# A nanobody against a Peribacillus HEAT repeat protein

The target is a HEAT repeat domain-containing protein from Peribacillus, and the sequence used here may be a single domain of it. The site is a largely helical face, with strand and loop residues at its margins, that mixes acidic side chains with polar and hydrophobic ones.

Target sequence: MSAYIDGYELSVERAKELCKSNDSEEILDGISIWECSYKDLTELASTLLMFLETNSEIYIQESASQCLVKLITNEFVTDEIIIKKALHILGSVEDSEINSDIKYSHKLLLDFINRK

Starting nanobody: QVQLQESGGGLVQAGGSLRLSCTASGRTFSVNAMGWFRQAPGKEREFVATVRLFYGSTDYADSVKGRFTISRDNAKNTVYLQMNSLKPEDTAVYYCAASKYSRPPSIDSFAYWGQGTQVTVSS

Backbone model:
């Protein structure tokens, strides 16, 4: 049985299609649908890293950083290359009021890594 | 995929307080914001308050700012609305809502809704 969110089918294939869109709202839907699918989450993490590196829209940056850190800190994604990239990219974001949520995501990732 | 259950509504005198609760169940990992909306008879459903579940930041309608406080308990998948200094104009059905968006831009971005709980403030 297919599941739906906001009238869209909750399939990982639909999510990947949306994440390739030029429309920010479709990208945001794609991230959310993919997260809800619980499938191919390592590929999702790689896609979120790509958004953080290439997409300057703040809402996409915030959604990508939130989703990426949730995946890592809940141990859905344990790939050390992905984790090191996430730490580097989030750490390089300018510390400003506009970026405060992204910098919070960076802090949470640091705390997670340093818990050892 | 997400079910929302409100509680805590009722009848209260003006100046009094109530605390509403809303518990989310189902695929809650992907719920990134929750909030409260209200609807008085013959009026459109209006925004009251939101909280971003990951970031913790809150937002309020001007009409309730300073009187209402939204909070979260992520371990219980629950949000609360503490309503103080209640006025007769706060009388409405209060709906819990949840969004997949980290920063929901509008009421249309909330895909999951509770059944509503009645709050009645008498003079």
């Amino acid at each position: 049985m297919s599941a739906y969110i906001d009238g869209y089918e909750l399939s990982v294939e639909r999510a990947k299609e949306l994440c390739k869109s030029n429309d920010s709202e479709e990208i945001l839907d794609g991230i959310s649908i993919w997260e809800c699918s619980y499938k191919d989450l390592t590929e999702l993490a790689s896609t979120l890293l790509m958004f953080l590196e290439t997409n300057s829209e703040i809402y996409i940056q915030e959604s990508a950083s939130q989703c990426l850190v949730k995946l890592i800190t809940n141990e859905f994604v344990t790939d050390e290359i992905i984790i090191k990239k996430a730490l580097h990219i989030l750490g390089s974001v300018e510390d400003s009021e506009i970026n405060s949520d992204i910098k919070y995501s960076h802090k949470l990732l640091l705390d997670f890594i340093n818990r050892k | 995929q997400v079910q929302l259950q409100e509680s805590g509504g009722g009848l209260v005198q003006a100046g009094g307080s109530l605390r509403l609760s809303c518990t989310a169940s189902g695929r809650t990992f992907s719920v990134n914001a929750m909030g409260w909306f209200r609807q008085a008879p013959g009026k459109e459903r209006e925004f009251v308050a939101t909280v971003r579940l990951f970031y913790g930041s809150t937002d309020y309608a001007d009409s309730v700012k300073g009187r209402f406080t939204i909070s979260r308990d992520n371990a219980k998948n629950t949000v609360y609305l503490q309503m103080n200094s209640l006025k007769p104009e706060d009388t409405a059905v209060y709906y819990c809502a949840a969004s997949k968006y980290s920063r929901p831009p509008s009421i249309d971005s909330f895909a999951y809704w509770g059944q509503g709980t009645q709050v009645t403030v008498s003079s």

All structures here are computer predictions, and every outcome is calculated from the modelled interface, with nothing measured. Numbering runs sequentially along each chain and follows no antibody scheme. Mutations are always in the nanobody, and each mutant is built on and compared with the template, the best design up to that point.

In the starting model, all three binding loops reach the target. In CDR1, Phe29 lies against the target's Glu35, Tyr38, Lys70 and Phe76. In CDR2, Phe54 and Tyr55 gather around the target's Gln66, while Arg52 pairs with its Glu62 and Asp101. In CDR3, Lys100 forms salt bridges to the target's Asp6 and Asp29.

## CDR3 beside the target's Tyr59 and Glu62

Arg103Ser is computed to be unfavorable. In the template, this CDR3 arginine rests on the target's Tyr59 and Glu62 and forms salt bridges with Glu62 and Asp101. Serine is short and neutral, so it probably cannot serve either carboxylate. The mutant has no reliable pose in which to check this, and the starting design remains the template.

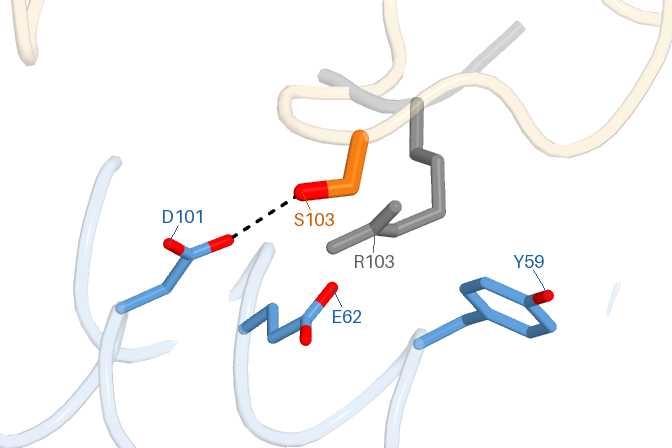
Arg103Ser near the target's Tyr59, Glu62 and Asp101, with the old side chain in gray, the new one in orange and target residues in blue. Each close-up shows one of several predicted models, with close polar atoms joined by dashes; some don't hold up in repeat predictions, and the text doesn't count them.

With Pro105Arg, the modelled interaction gets stronger. The CDR3 proline has no consistent contact with the target, whereas the arginine lies against the target's Tyr59 and forms a salt bridge with Glu62. A long side chain with a flat, charged tip suits an aromatic ring next to a carboxylate.

The nanobody also shifts on the target. Its Lys100 gains a salt bridge to Glu25, and its Tyr55 reaches Leu108. Its Phe29 gives up Glu35 and Lys70, including a backbone hydrogen bond to the latter, and settles against Cys36. The gain may therefore come from the new placement as well as from the arginine itself. This mutant becomes the template.

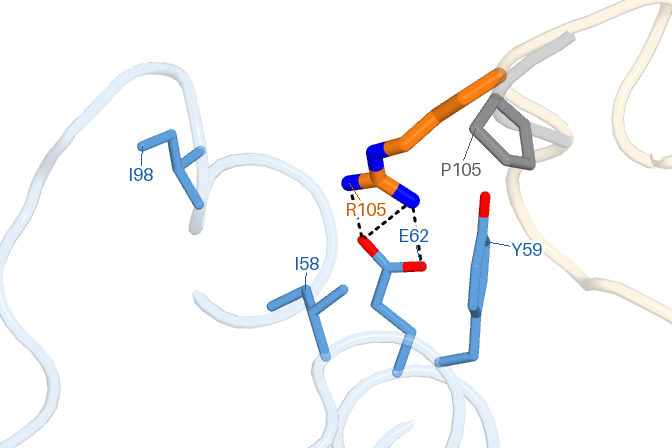
Pro105Arg beside the target's Ile58, Tyr59, Glu62 and Ile98, with the old binder superimposed on the new pose.

Tyr101His leaves predicted binding about the same. The CDR3 tyrosine hydrogen-bonds to the target's Glu25 and lies against Leu28 and Tyr59. Histidine keeps the hydrogen bond and the Tyr59 contact but loses Leu28, which suggests that a smaller polar ring can do most of the job. The template retains tyrosine.

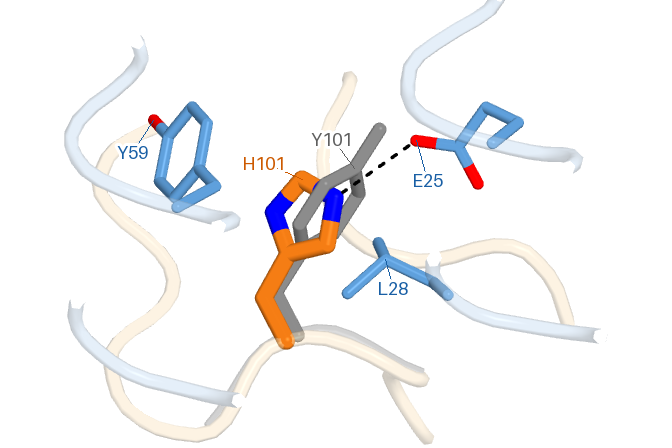
Tyr101His among the target's Glu25, Leu28 and Tyr59.

## CDR2 and CDR3 across the helical face

A mutant carrying Phe54Tyr and Arg105Tyr is much less likely to bind, by the model. In the template, Phe54 of CDR2 sits against the target's Gln66, Lys70 and Leu108, and Arg105 engages its Tyr59 and Glu62. The first mutation adds a hydroxyl to a packed ring, and the second removes the charge facing Glu62. Either could be costly, but they come together and the model cannot place the mutant with confidence. Neither is kept.

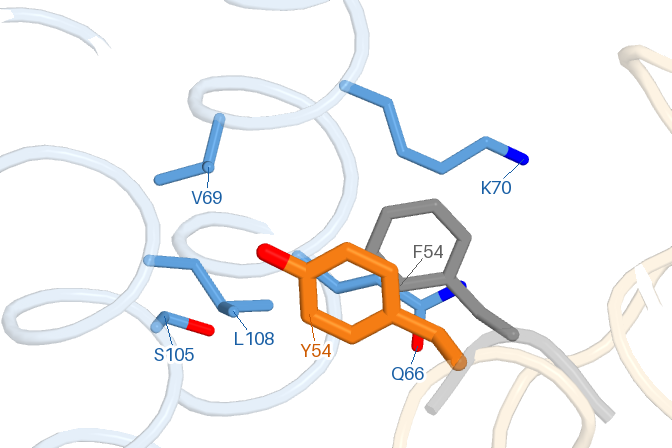
Phe54Tyr near the target's Gln66, Val69, Lys70 and Leu108.

Tyr55Arg makes predicted binding far weaker. This CDR2 tyrosine lies against the target's Gln66, Tyr104 and Leu108 and hydrogen-bonds to its Ser105. Arginine would put a flexible, charged group on a partly hydrophobic surface, which may be a poor fit despite the target's nearby Asp101. No dependable pose emerges, and the tyrosine stays.

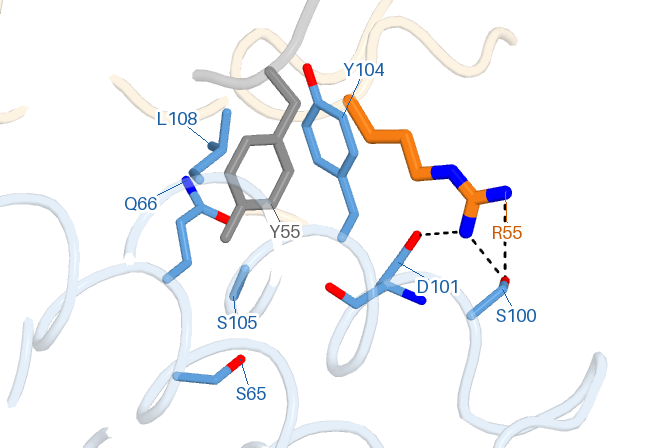
Tyr55Arg beside the target's Gln66, Asp101, Tyr104, Ser105 and Leu108.

Together, Phe54Ile and Arg103Lys are computed to be strongly unfavorable. Isoleucine replaces the flat ring at the target's Gln66, Lys70 and Leu108 with a branched side chain. Arg103, in the template's shifted pose, lies along the target's Glu62 and Asp101 and hydrogen-bonds to Ser100 and the backbone of Glu97. Lysine preserves the charge but is less able to bridge several acceptors. The mutant's placement is uncertain and the two effects cannot be separated, so both mutations are dropped.

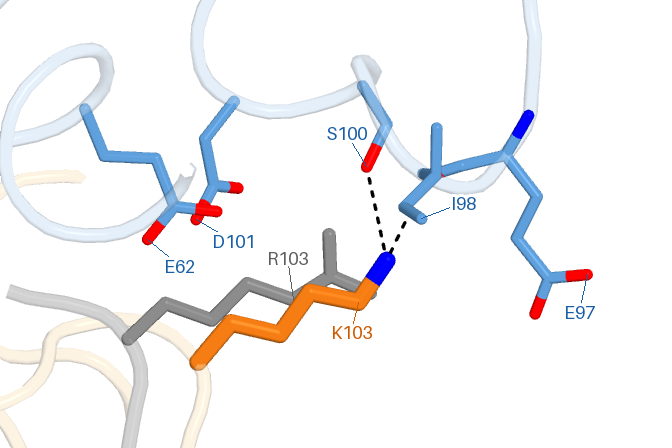
Arg103Lys near the target's Glu62, Glu97, Ser100 and Asp101.

The modelled interaction gets much weaker with Tyr101Trp. Tryptophan is bulkier than tyrosine and lacks its hydroxyl, so it may struggle to hydrogen-bond to the target's Glu25 while fitting against Leu28 and Tyr59. Without a trustworthy pose for the mutant, this remains an inference. The template is unchanged.

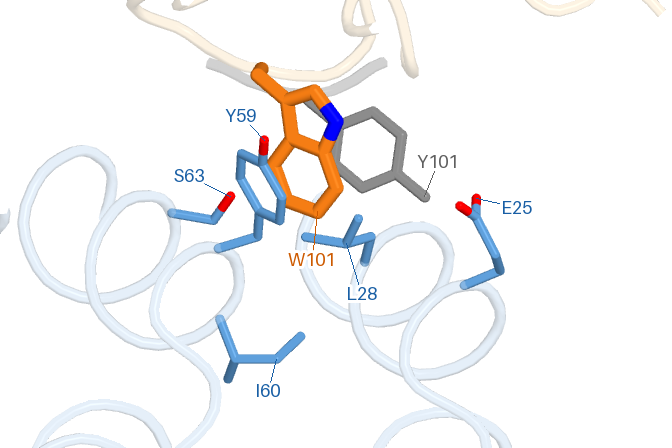
Tyr101Trp with the target's Glu25, Leu28, Tyr59 and Ser63.

Arg105Lys leaves the nanobody far less likely to bind, by the model, and is not adopted. Lysine keeps the positive charge but lacks the flat guanidinium group, which may be what lets arginine both rest on the target's Tyr59 and pair with Glu62. The mutant has no convincing pose. Lost contacts alone do not explain so large a drop, since the starting design docks with proline here.

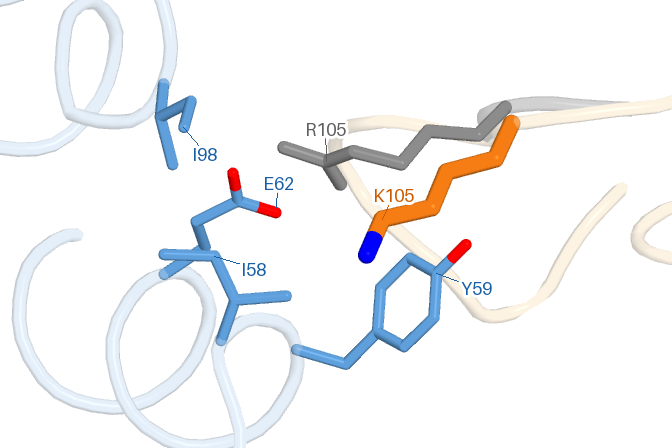
Arg105Lys by the target's Ile58, Tyr59 and Glu62, with the mutant superimposed on the earlier design's pose.

For Tyr55Trp, predicted binding is much weaker. The side chain stays aromatic, but it grows and loses the hydroxyl available to the target's Ser105. The space among the target's Gln66, Tyr104 and Leu108 may not accommodate an indole, although the model offers no firm pose to show a clash. Tyrosine is retained.

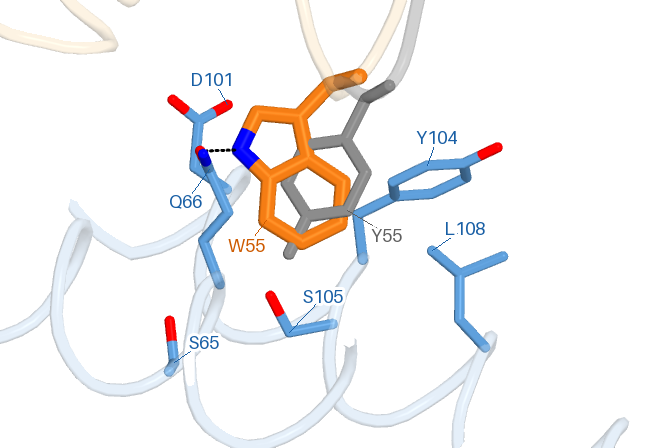
Tyr55Trp among the target's Gln66, Tyr104, Ser105 and Leu108.

## The CDR1 edge and the surface around Glu25 and Tyr59

The pair Arg27Lys and Ser109Leu is computed to be favorable. In CDR1, Arg27 rests on the target's Ile5, and the lysine rests on Tyr8 instead. In CDR3, Ser109 only grazes the target's Tyr59, while leucine makes a real contact with the ring. Elsewhere, the nanobody's Tyr101 adds packing against Glu25 and its Arg103 loses packing against Glu62.

Covering an aromatic ring with a hydrophobic side chain is a plausible source of the gain, but no mutant separates it from the change in CDR1. Both mutations enter the template.

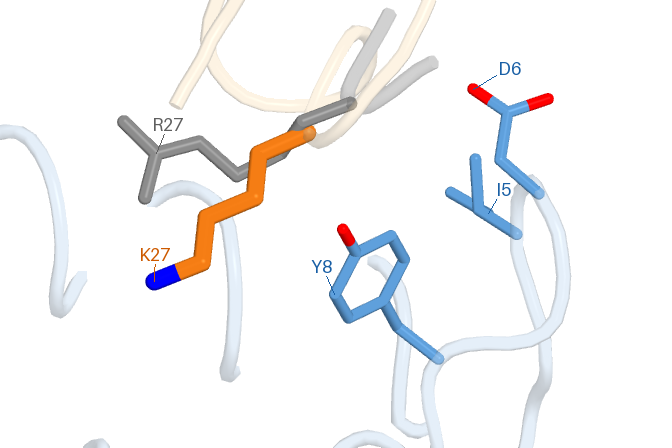
Arg27Lys near the target's Ile5, Asp6 and Tyr8.

Combining Phe54Asp with Lys100Glu makes the modelled interaction far weaker. The nanobody's Lys100, in CDR3, forms salt bridges with the target's Glu25 and Asp29 and lies along Leu28, so a glutamate there would face two like charges. Aspartate at position 54 removes the ring that covers the target's Gln66, Lys70 and Leu108. Both are credible causes, but no reliable pose is found and their shares are unknown. Neither is carried forward.

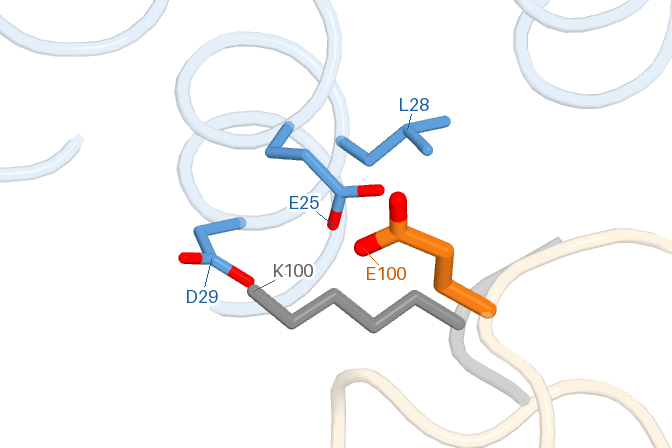
Lys100Glu facing the target's Glu25, Leu28 and Asp29, with the mutant overlaid on the earlier design's pose.

On the template containing Lys27 and Leu109, Tyr101Trp gives weaker predicted binding. This time the mutant has an interpretable pose. The indole keeps the packing against the target's Glu25, Leu28 and Tyr59 and adds Ser24, but the hydrogen bond to Glu25 disappears. The nanobody's Arg103 regains contact with Glu62, while its Phe29 loses Ile33.

Since histidine keeps the hydrogen bond with little change in outcome, that bond appears to matter more here than a broader ring. Tyrosine stays.

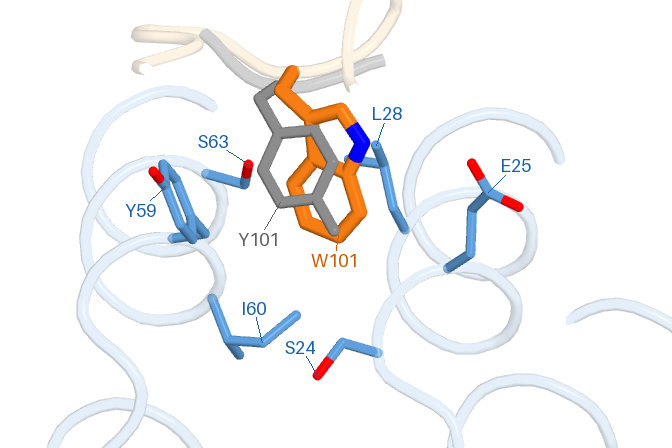
Tyr101Trp against the target's Ser24, Glu25, Leu28 and Tyr59.

## CDR2, CDR3 and the helix bearing the target's Asp101

Tyr55Val is computed to be roughly neutral. The tyrosine touches the target's Gln66, Asp101, Tyr104 and Leu108 and hydrogen-bonds to Ser105, whereas valine touches only Tyr104. Other residues may compensate, as the nanobody's Phe54 now reaches Tyr104 and its Arg105 reaches Ile58.

The bond to the target's Ser105 thus seems dispensable. Arginine and tryptophan more likely suffer from the charge or bulk they introduce than from the contacts they remove. With no clear gain from valine, the template keeps tyrosine.

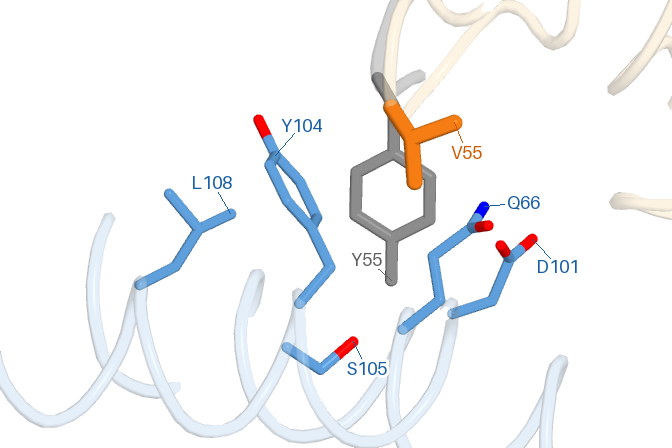
Tyr55Val near the target's Gln66, Tyr104, Ser105 and Leu108.

Ser30Trp with Tyr55Arg is computed to be highly unfavorable. Ser30, in CDR1, merely brushes the target's Ser32, and tryptophan would need much more room. Arginine again displaces the ring beside the target's Tyr104 and Leu108, and the mutant cannot be docked with confidence. Because Tyr55Arg alone causes a large drop on an earlier template, this result says little about position 30. Both are discarded.

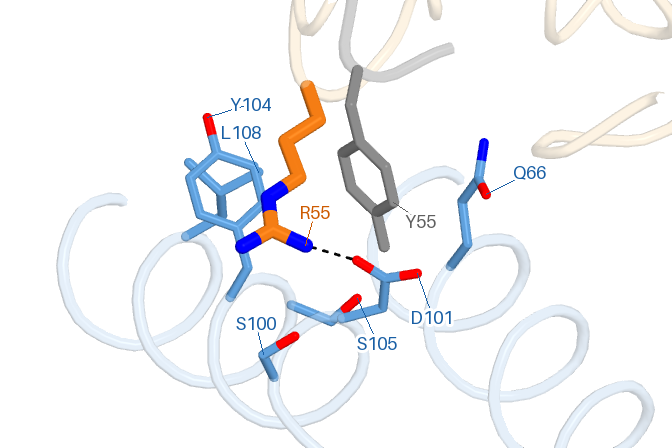
Tyr55Arg with the target's Gln66, Asp101, Tyr104 and Leu108.

Arg52Lys makes the nanobody more likely to bind, by the model. In this CDR2 position, both side chains lie against the target's Asp101 and form a salt bridge with it. The only contact gained is between the nanobody's Arg103 and the target's Glu62. The slimmer lysine may leave that arginine more room, though the contacts do not settle the cause. Lys52 joins the template.

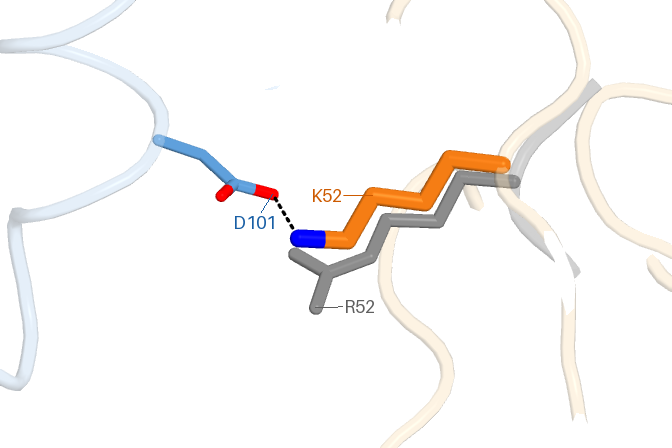
Arg52Lys beside the target's Asp101.

With Lys52 in place, Tyr55Arg makes predicted binding far weaker. The tyrosine's packing on the target's Gln66, Asp101, Tyr104 and Leu108 again gives way to an uncertain pose. The same result on different templates suggests that this spot is poorly suited to a long cation. The mutation is left out.

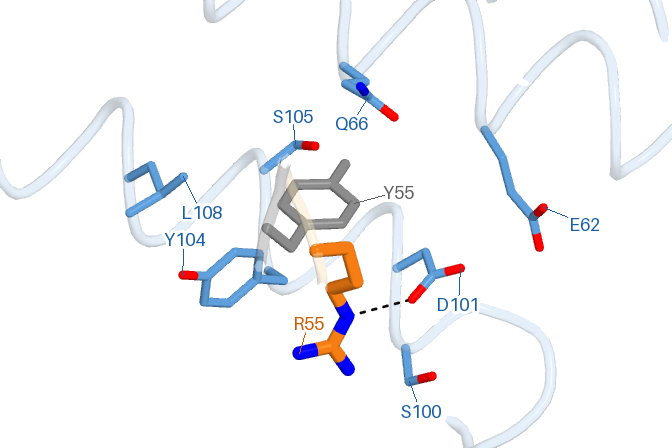
Tyr55Arg near the target's Glu62, Gln66, Asp101, Tyr104 and Leu108.

Under Arg103Ser, the modelled interaction gets weaker. The arginine now lies along the target's Glu62, forms a salt bridge with Glu97, and hydrogen-bonds to Ser100 and the Glu97 backbone. Serine makes only glancing contact with the target's Tyr59, Glu62 and Asp101. Arg103 has different partners than at the start, but in both poses its reach and charge appear useful. It remains in the template.

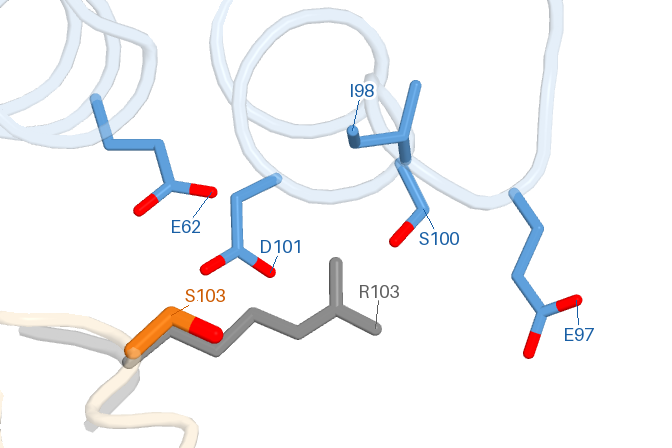
Arg103Ser among the target's Glu62, Glu97, Ser100 and Asp101.

## The assembled interface

The best design overall carries Arg27Lys, Arg52Lys, Pro105Arg and Ser109Leu. Its predicted binding is far stronger than that of the starting nanobody, and the model is confident of its interface.

Final nanobody: QVQLQESGGGLVQAGGSLRLSCTASGKTFSVNAMGWFRQAPGKEREFVATVKLFYGSTDYADSVKGRFTISRDNAKNTVYLQMNSLKPEDTAVYYCAASKYSRPRSIDLFAYWGQGTQVTVSS

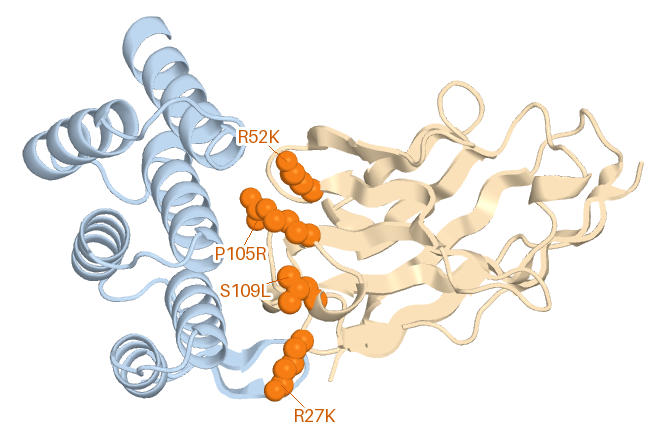
The whole final complex, with the target in pale blue, the nanobody in pale orange and the side chains that differ from the start as orange spheres.

## What this target wants from a binder

The predictions favor positive side chains placed at the target's carboxylates. The nanobody's Lys100 meets Glu25 and Asp29, Lys52 meets Asp101, Arg103 meets Glu97, and Arg105 meets Glu62. The choice of cation matters: lysine is preferred at position 52 and arginine at 105. At 103 arginine outperforms serine, while lysine is never tested alone.

The target's Tyr59 is a shared packing surface for the nanobody's Tyr101, Arg105 and Leu109, although the benefit of Leu109 cannot be separated from that of Lys27. At position 101, the model prefers a modest ring that hydrogen-bonds to the target's Glu25, either tyrosine or histidine. At position 55, it accepts an uncharged side chain, tyrosine or valine, against the target's Tyr104.

In the final model, the nanobody's Phe29 covers the target's Ile5, Leu10, Ser32, Ile33 and Cys36, its Phe54 covers Gln66, Val69 and Lys70, and its Asn32 hydrogen-bonds to Gln66. Keeping these is the cautious choice. Phe29 and Asn32 are never varied, and every Phe54 substitution comes with a second mutation in a mutant predicted to bind far more weakly.

The predictions argue against arginine or tryptophan at nanobody position 55, tryptophan at 101, serine at 103 and lysine at 105. An acid at position 100 also looks unwise, though that rests on charge chemistry and a double mutant.